The target is the alginate biosynthesis transcriptional regulatory protein AlgB from Desulfovibrionaceae, possibly a single domain of it.

Target sequence: MAEPVVLVIDDEPQLRSNLRDCFEDYGFTVLTAICAEDALEMLLREKVDACTVDIRLPGMTGNEFIAKASRMRPQLKFVIYTGSWNYEIPGDLANAGVTPEEIFNKPCEDPEIIARTIERLIARGAAAPRH

Starting nanobody, numbered sequentially along the chain: QVQLQESGGGLVQPGGSLRLSCAASGSTSGIFIMGWYRQVPGKERELVATILDDGFAMFADSARGRFTISRGNAKNTVYLQMNNLKPEDTAVYYCWSQKFGGSPEETWGQGTQVTVSS

Structure prediction before any mutation:
């Protein structure tokens, strides 16, 4: 089975590094981006199974990223990693498949919980038609 | 089926400009993104510029600042304005589109040659 590819989108270098280390240890191939614009360009070139998305990004927001990326890649899974403990999903992003169970608040002491959620999302999507 | 027709390629001196056009025809409903890739023989196709149906544009580093991309009023035509052309811009330029739907579908044009003489 191909190793899942996860794109971590966050402008904080230490947080990106911590998630990368945890996710690689979990068995994911990890790509990183510091902003949503770079992440969209990566989606044009790379097969990505899931993203962790910081909502507060410089330039294009995480919400805007999810809206565009879900149109580009309907099978792509999203997990939100946010500093706002009362963040609520905009209604139009519910179509991207994000539910409250895929929202994690910073700081997360055990990022493996995020990795397990990503694994479940990818496994559920594997039953759906591709392309 | 979507079909893409490029025009505007040719021979130009260094520092010159060219404007590429690409018209999409056929079943164009759902085209979300259009753009341009280029290919030098022996190398992989590389992104030059793309534009989403809401006007959001993305550029490769090599194009940023020199090229602009736009869509026509009907959104089925894309234009690439290439300014300050350099010999390294010599390539076959391919129009590309991606159709929004249950499964993404890419379409490529046949390509148009751009040659920047040194």
């Amino acid at each position: 089975m191909a190793e899942p590819v996860v794109l971590v989108i966050d402008d904080e270098p230490q947080l990106r590094s911590n998630l990368r280390d945890c996710f690689e240890d979990y068995g994911f191939t990890v790509l990183t981006a510091i902003c949503a614009e770079d992440a969209l360009e990566m989606l044009l070139r790379e097969k990505v199974d899931a993203c962790t998305v910081d909502i507060r990004l410089p330039g294009m927001t995480g919400n805007e990223f999810i809206a565009k990326a879900s149109r580009m890649r309907p099978q792509l899974k999203f997990v939100i990693y946010t500093g706002s403990w009362n963040y609520e999903i905009p209604g139009d992003l519910a179509n991207a498949g994000v539910t409250p169970e895929e929202i994690f608040n910073k700081p997360c002491e055990d990022p493996e919980i995020i990795a397990r959620t990503i694994e479940r999302l990818i496994a559920r999507g594997a039953a759906a038609p591709r392309h | 089926q979507v079909q893409l027709q490029e025009s505007g390629g040719g021979l130009v001196q260094p520092g010159g400009s060219l404007r590429l056009s690409c018209a999409a025809s056929g079943s164009t409903s759902g085209i979300f993104i259009m753009g341009w890739y280029r290919q030098v023989p022996g190398k992989e196709r590389e992104l030059v510029a793309t534009i989403l149906d809401d006007g959001f544009a993305m550029f490769a580093d090599s194009a940023r600042g020199r090229f602009t991309i736009s869509r026509g009023n009907a959104k089925n035509t894309v234009y690439l304005q290439m300014n300050n052309l350099k010999p390294e811009d010599t390539a076959v330029y391919y129009c590309w589109s991606q159709k929004f739907g249950g499964s993404p579908e890419e379409t490529w044009g046949q390509g148009t040659q751009v040659t920047v003489s040194s």

All structures here are computed, and so is every verdict on whether a change helps, harms or preserves binding; nothing is measured.

Trial 1, Phe56Tyr/Phe100Gln, is predicted to improve binding over the starting nanobody. In CDR2, Phe56 lies against the target's Glu37, Leu40 and Met60, while tyrosine trades Glu37 for Lys68. In CDR3, glutamine keeps the contact that Phe100 makes with the target's Arg71 and adds a hydrogen bond to it, something a phenyl ring is poorly equipped for. The binder's Gln98 also gains a hydrogen bond to the target's Arg73. Either replacement could be responsible, and both enter the reference, the leading design against which each new trial is compared.

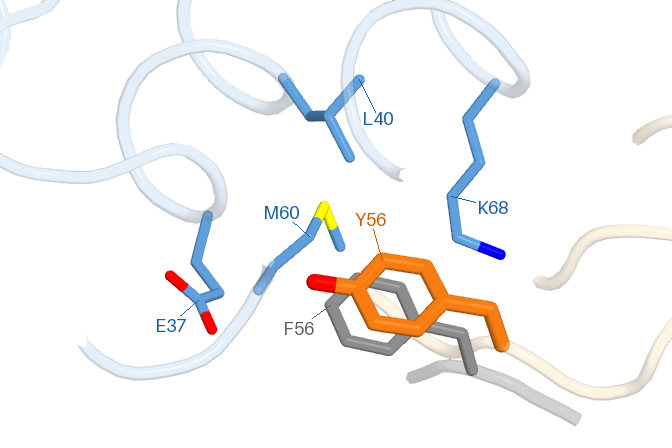
Phe56Tyr beside the target's Glu37, Leu40, Met60 and Lys68, with the old side chain in gray, the new one in orange and target residues in blue. These views use one predicted model apiece and draw its polar contacts as dashes; the description keeps to bonds found in a majority of the models.

Trial 2 makes the single replacement Leu52Tyr in CDR2, and the modelled interaction gets stronger. Leucine only rests against the target's Lys68. Tyrosine does that too, but also reaches Met72 and hydrogen-bonds to the Lys68 backbone. A broad ring with a polar tip seems to suit this helix, enough to outweigh losing the bond between the binder's Gln98 and Arg73. Tyr52 is carried forward.

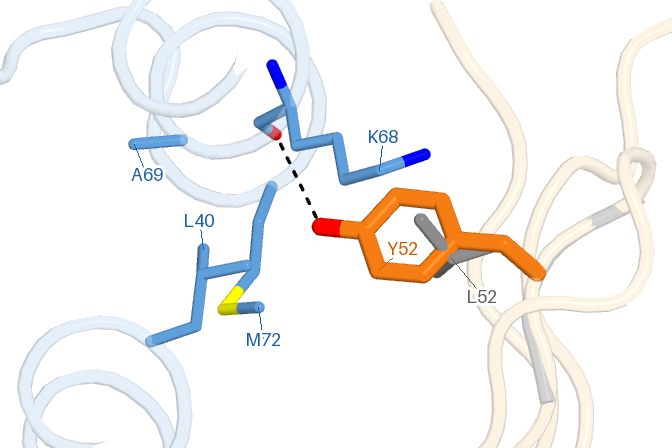
Leu52Tyr with the target's Leu40, Lys68, Ala69 and Met72.

Trial 3, Phe59Tyr, leaves predicted binding essentially unchanged. With either ring, this CDR2 residue only grazes the target's Glu41, so the added hydroxyl apparently finds nothing useful to do. The reference keeps Phe59.

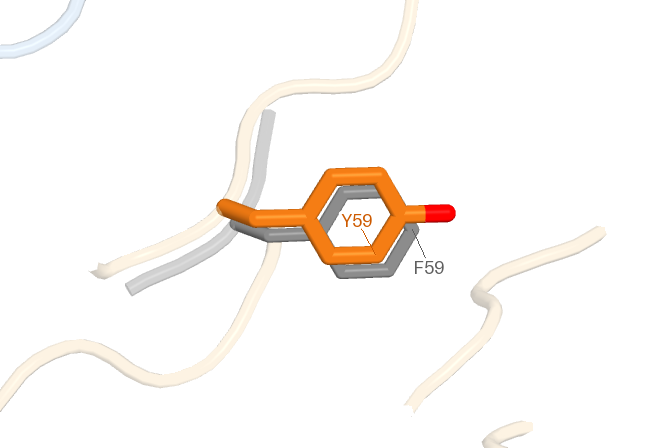
Phe59Tyr, with no target residue near enough to be drawn.

Trial 4, Phe32Trp/Tyr52Ser, ranks far worse and is dropped. In the reference, Phe32 of CDR1 covers the target's Arg71 and Met72, next to where Tyr52 meets Lys68 and Met72. The variant cannot be placed reliably on the target, so its contacts are unknown. Serine is probably too short to stand in for tyrosine, and tryptophan may crowd the helix.

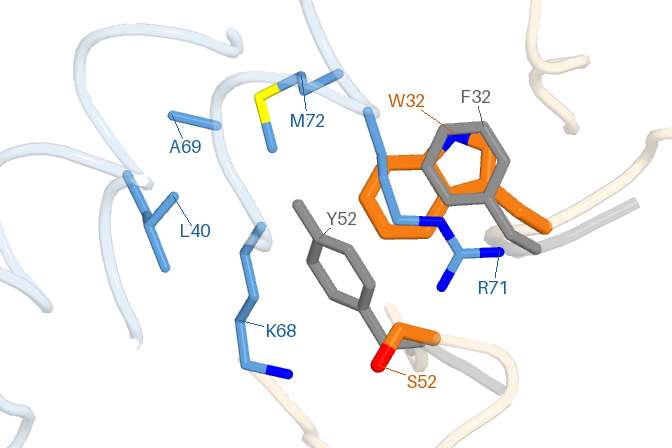
Phe32Trp/Tyr52Ser near the target's Lys68, Arg71 and Met72.

In trial 5, Phe32Tyr/Asp53Trp/Gln98Phe gives a far poorer predicted binder, with no dependable binding geometry. All three positions face the same stretch of the target: Phe32 touches Arg71 and Met72, Asp53 in CDR2 forms a salt bridge with Arg71, and Gln98 lies against Met72 and hydrogen-bonds to its backbone. Giving up those polar links while adding bulk is a plausible cause. None of the replacements is kept.

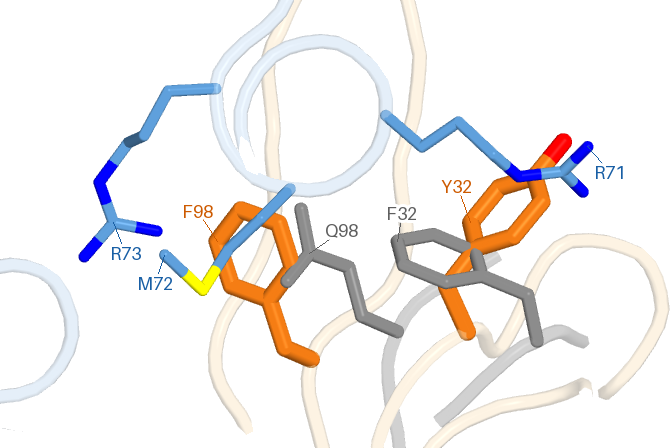
Gln98Phe and Phe32Tyr beside the target's Arg71, Met72 and Arg73.

Trial 6, Tyr56Phe/Gln100Ala/Ser103Asp, is predicted to impair binding. Phe56 touches the same target residues as Tyr56 does in the current reference, namely Glu37, Met60 and Lys68. Alanine cannot make Gln100's hydrogen bond and only brushes Arg71, while CDR3 position 103 has no lasting contact either way. Elsewhere, the binder's Leu47 and Met58 come off the target's Leu44, and Tyr52 loses its backbone hydrogen bond. That suggests a wider loosening, which cannot be pinned on one replacement. The reference stands.

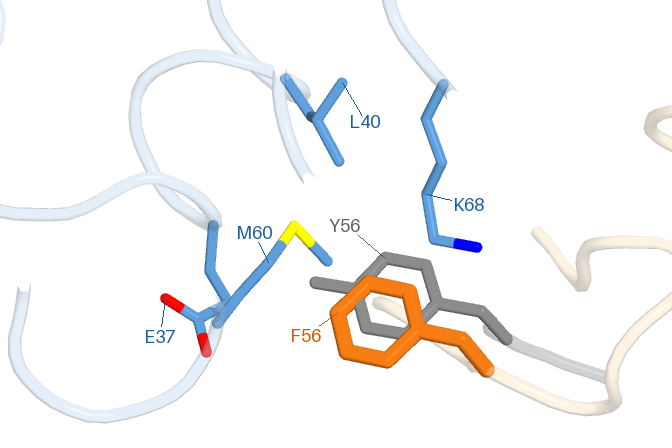
Tyr56Phe among the target's Glu37, Leu40, Met60 and Lys68.

With Tyr52Asn/Asp54Glu in trial 7, the modelled interaction gets much weaker and no trustworthy complex emerges. Both CDR2 residues normally hold the target's Lys68, Tyr52 by packing and a backbone hydrogen bond, Asp54 by a salt bridge. Asparagine can hydrogen-bond but lacks the ring's reach, and glutamate keeps the charge but carries it farther out. Similar chemistry may not be enough when the distances change. Both are discarded.

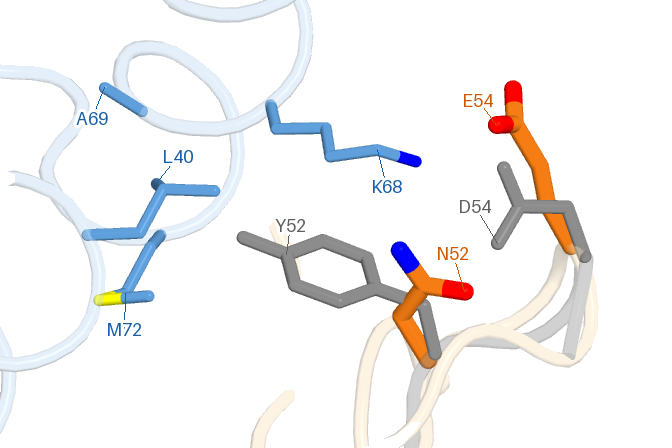
Tyr52Asn/Asp54Glu laid onto the earlier design's pose, near the target's Lys68, Ala69 and Met72.

Trial 8, Phe32Val/Ile33Leu/Gln98Leu, ranks better. Val32 keeps the contact with the target's Arg71 but gives up Met72. Its CDR1 neighbour Leu33 now reaches Met72, whereas isoleucine has no consistent contact with the target. Leu98 also sits against Met72, without glutamine's backbone hydrogen bond. Meanwhile the binder's Tyr52 leaves Met72, and Gln100 loses its hydrogen bond to Arg71.

The likely reading is that leucines fit around the flexible, nonpolar methionine well enough to repay the lost hydrogen bonds. Their separate contributions are unknown, and all three replacements join the reference.

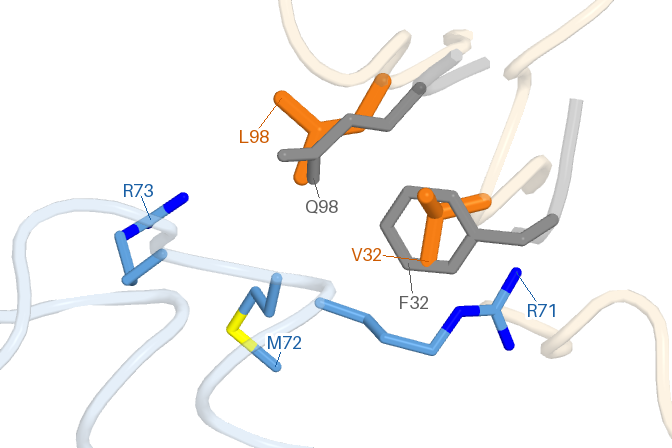
Gln98Leu and Phe32Val with the target's Arg71, Met72 and Arg73.

Trial 9, Asp54Tyr/Tyr56Phe, is predicted to impair binding severely and is not adopted. The variant's position on the target is uncertain. Tyrosine at 54 lacks the negative charge that pairs with the target's Lys68, and phenylalanine removes the hydroxyl from a ring that now lies on Leu40, Met60 and Lys68. The charge is the more drastic chemical change, though the trial does not separate the two.

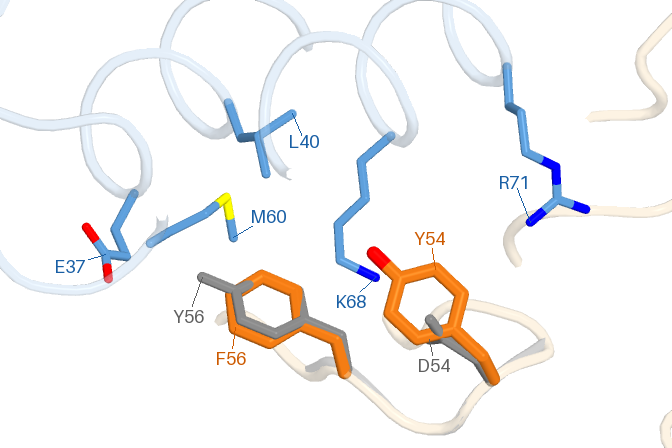
Asp54Tyr/Tyr56Phe laid onto the earlier design's pose, with the target's Leu40, Met60, Lys68 and Arg71.

Leu33Pro/Tyr56Phe/Leu98Phe, in trial 10, ranks far below the reference and yields no credible arrangement of the two proteins. It replaces both leucines on the target's Met72 and again alters the ring beside Leu40, Met60 and Lys68. Proline could distort the CDR1 backbone, and a rigid phenyl ring at 98 may fit the methionine less well than leucine does. The set is rejected.

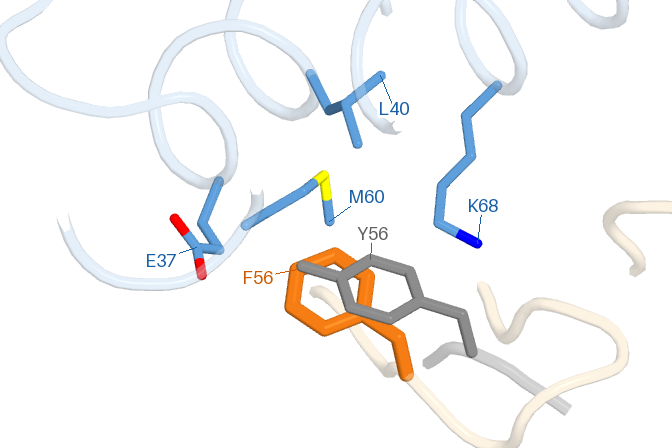
Tyr56Phe next to the target's Glu37, Leu40, Met60 and Lys68.

Trial 11 tries Tyr56Ile alone, and the result is a far poorer predicted binder. Tyrosine spans the target's Leu40, Met60 and Lys68, whereas isoleucine retains only Lys68. Being hydrophobic is evidently not sufficient here. The site seems to need the length and flat face of an aromatic ring to reach from the lysine to the Leu40 helix and the Met60 loop. Tyr56 stays.

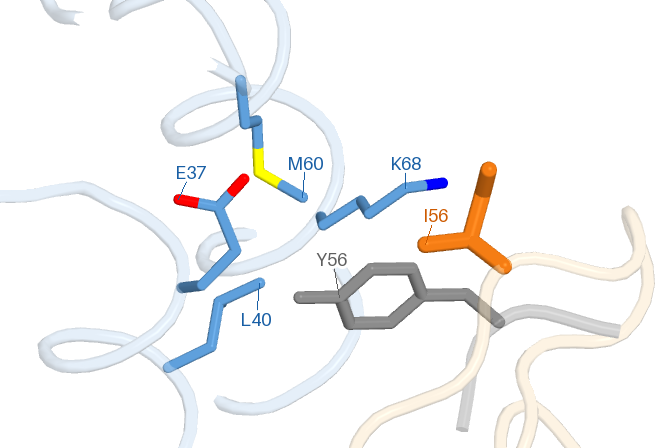
Tyr56Ile facing the target's Glu37, Leu40, Met60 and Lys68.

In trial 12, Thr50Ser/Tyr52Glu/Phe59Trp weakens the modelled interaction greatly, leaving the complex poorly defined. Thr50 in CDR2 and Phe59 make only glancing contact with the target's Leu44 and Glu41, respectively, which makes the loss of Tyr52 the natural suspect. Glutamate might look like a good partner for Lys68, but tyrosine engages that residue through packing and its backbone, which a negative charge is unlikely to reproduce. Nothing is carried forward.

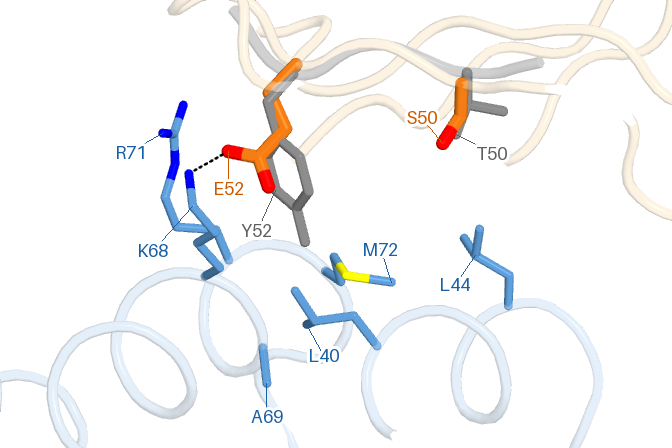
Tyr52Glu and Thr50Ser near the target's Leu40, Leu44, Lys68 and Met72.

Trial 13, Leu33Arg/Tyr52Phe, ranks far worse. The nanobody shifts on the target, and Arg33 forms a salt bridge with Glu41 in place of leucine's contact with Met72. Phe52 lies against Leu40, Lys68 and Met72 but has no hydroxyl to bond to the Lys68 backbone. In the new position the binder's Val32, Met58 and Trp96 pick up the target's Met72, Glu37 and Leu44, respectively. However, Met58 leaves Leu44, and the framework residue Arg64 loses its own salt bridge with Glu41.

The new ion pair thus comes at the expense of an existing one, and the fresh contacts apparently do not make up for the displaced ones. The reference is unchanged.

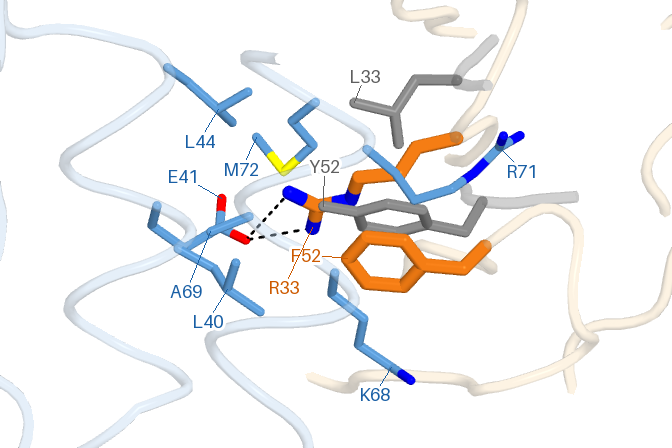
Leu33Arg/Tyr52Phe with the target's Leu40, Glu41, Lys68 and Met72.

For trial 14, Tyr52Trp/Met58Gln/Gln100Ser, predicted binding falls sharply and the placement is unreliable. Met58 of CDR2 normally stretches across the target's Leu40, Glu41 and Leu44, where a polar amide is probably a poor match for the leucines. Tryptophan also removes the Tyr52 hydroxyl, and serine shortens a side chain that now rests on the target's Pro74. The variant is set aside.

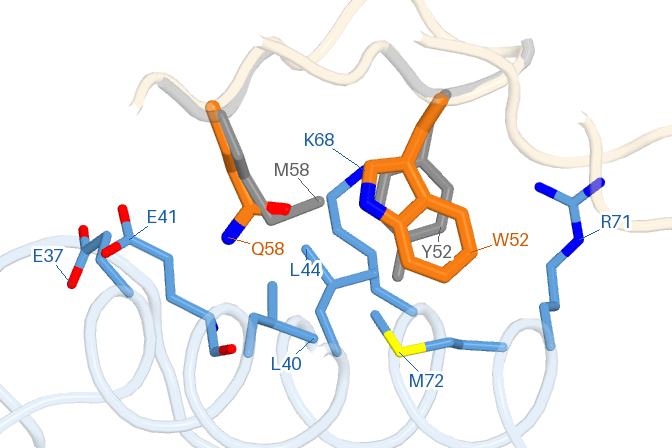
Tyr52Trp and Met58Gln laid onto the earlier design's pose, near the target's Leu40, Glu41, Leu44 and Lys68.

Trial 15, Asp54Leu/Gln100Met, is a much poorer predicted binder and is also dropped. No convincing complex forms in the model. Methionine seems a reasonable substitute for glutamine against the target's Pro74, but leucine cannot make a salt bridge with Lys68. This again points toward Asp54, although its replacement is accompanied by another.

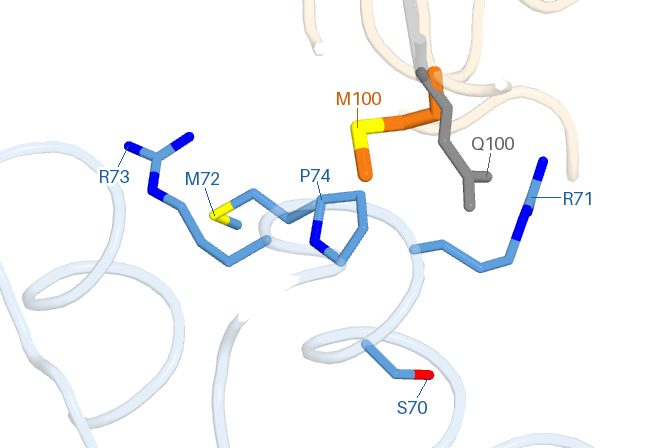
Gln100Met laid onto the earlier design's pose, beside the target's Arg71, Arg73 and Pro74.

Trial 16, Tyr52Trp/Phe59His, ranks worse. Trp52 spreads over the target's Leu40, Lys68 and Met72 without making tyrosine's backbone hydrogen bond, and His59 loses even the faint contact with Glu41. The binder's Leu33 comes away from Met72, while Met58 and Arg64 both let go of Glu41. The larger ring may gain its own contacts by disturbing those of its neighbours, though histidine could contribute. Tyr52 and Phe59 remain.

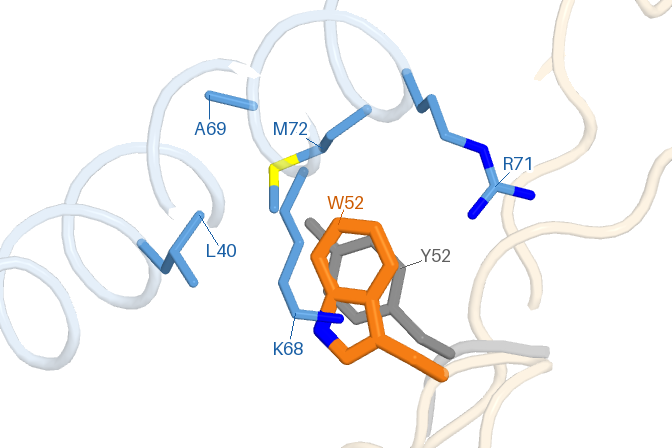
Tyr52Trp against the target's Leu40, Lys68, Arg71 and Met72.

Trial 17, Thr50Val/Glu105Ala, is predicted to improve binding. Valine has nearly the shape of threonine, with a methyl in place of the hydroxyl, and it turns a marginal contact with the target's Leu44 into proper hydrophobic packing. Position 105 in CDR3 has no persistent contact before or after. Val50 is the visible explanation, but an indirect effect of removing the glutamate's charge cannot be excluded. Both become part of the reference.

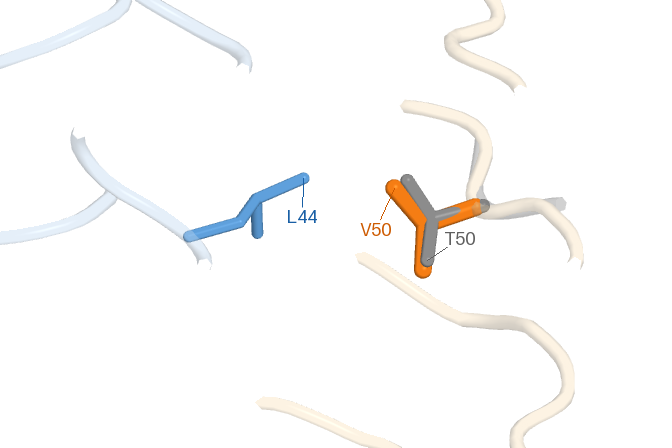
Thr50Val beside the target's Leu44.

Trial 18, Leu33Phe/Tyr52His, makes the modelled interaction far weaker, with no well-supported placement. Phenylalanine may be too bulky where Leu33 meets the target's Met72. Histidine is aromatic and can hydrogen-bond, but it is shorter than tyrosine and may not reach the Lys68 backbone. Neither is kept.

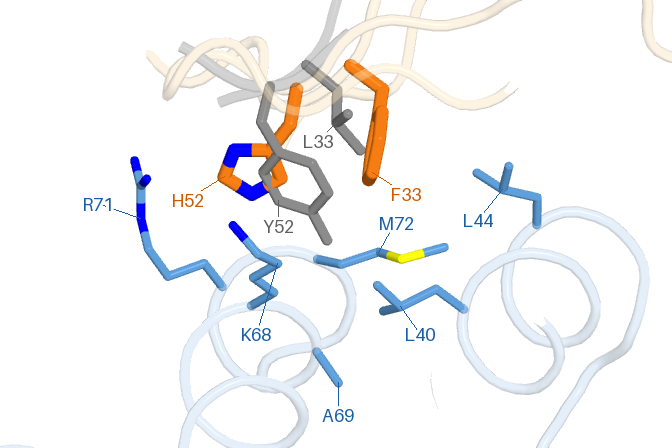
Leu33Phe/Tyr52His near the target's Leu40, Leu44, Lys68 and Met72.

The best design overall is the one from trial 17, which carries Phe32Val/Ile33Leu/Thr50Val/Leu52Tyr/Phe56Tyr/Gln98Leu/Phe100Gln/Glu105Ala. It is a far better predicted binder than the starting nanobody, and its interface is modelled with confidence.

Its sequence is: QVQLQESGGGLVQPGGSLRLSCAASGSTSGIVLMGWYRQVPGKERELVAVIYDDGYAMFADSARGRFTISRGNAKNTVYLQMNNLKPEDTAVYYCWSLKQGGSPAETWGQGTQVTVSS

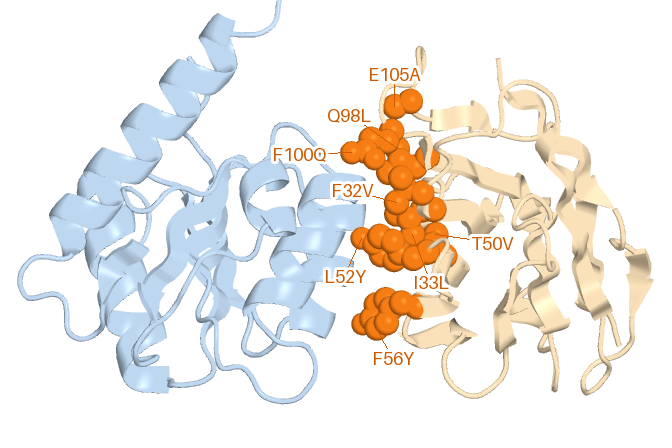
The whole final complex, with the target in pale blue, the binder in pale orange and the side chains that differ from the start as orange spheres.

The predictions favor a binder that grips this largely helical surface mainly through CDR2. The best-supported choices are tyrosine at 52, which lies on the target's Lys68 and hydrogen-bonds to its backbone, and an aromatic ring at 56, with tyrosine spanning Leu40, Met60 and Lys68. Each is backed by a single-replacement trial.

Around those rings, the predictions favor moderately sized nonpolar side chains. The binder's Leu47, Val50 and Met58 gather on the target's Leu44, with Met58 extending to Leu40 and Glu41. Leu33 and Leu98 meet the target's Met72, and Val32 rests on Arg71. Complementary charges complete the interface, pairing the binder's Asp53 with Arg71, Asp54 with Lys68 and Arg64 with Glu41.

The predictions argue against shrinking position 56 to isoleucine. On less direct evidence, since these replacements come in combinations, they also disfavor exchanging Tyr52 even for another aromatic residue, altering either aspartate, making position 58 polar, putting proline or arginine at 33, and introducing new bulky rings at 32, 33 or 98.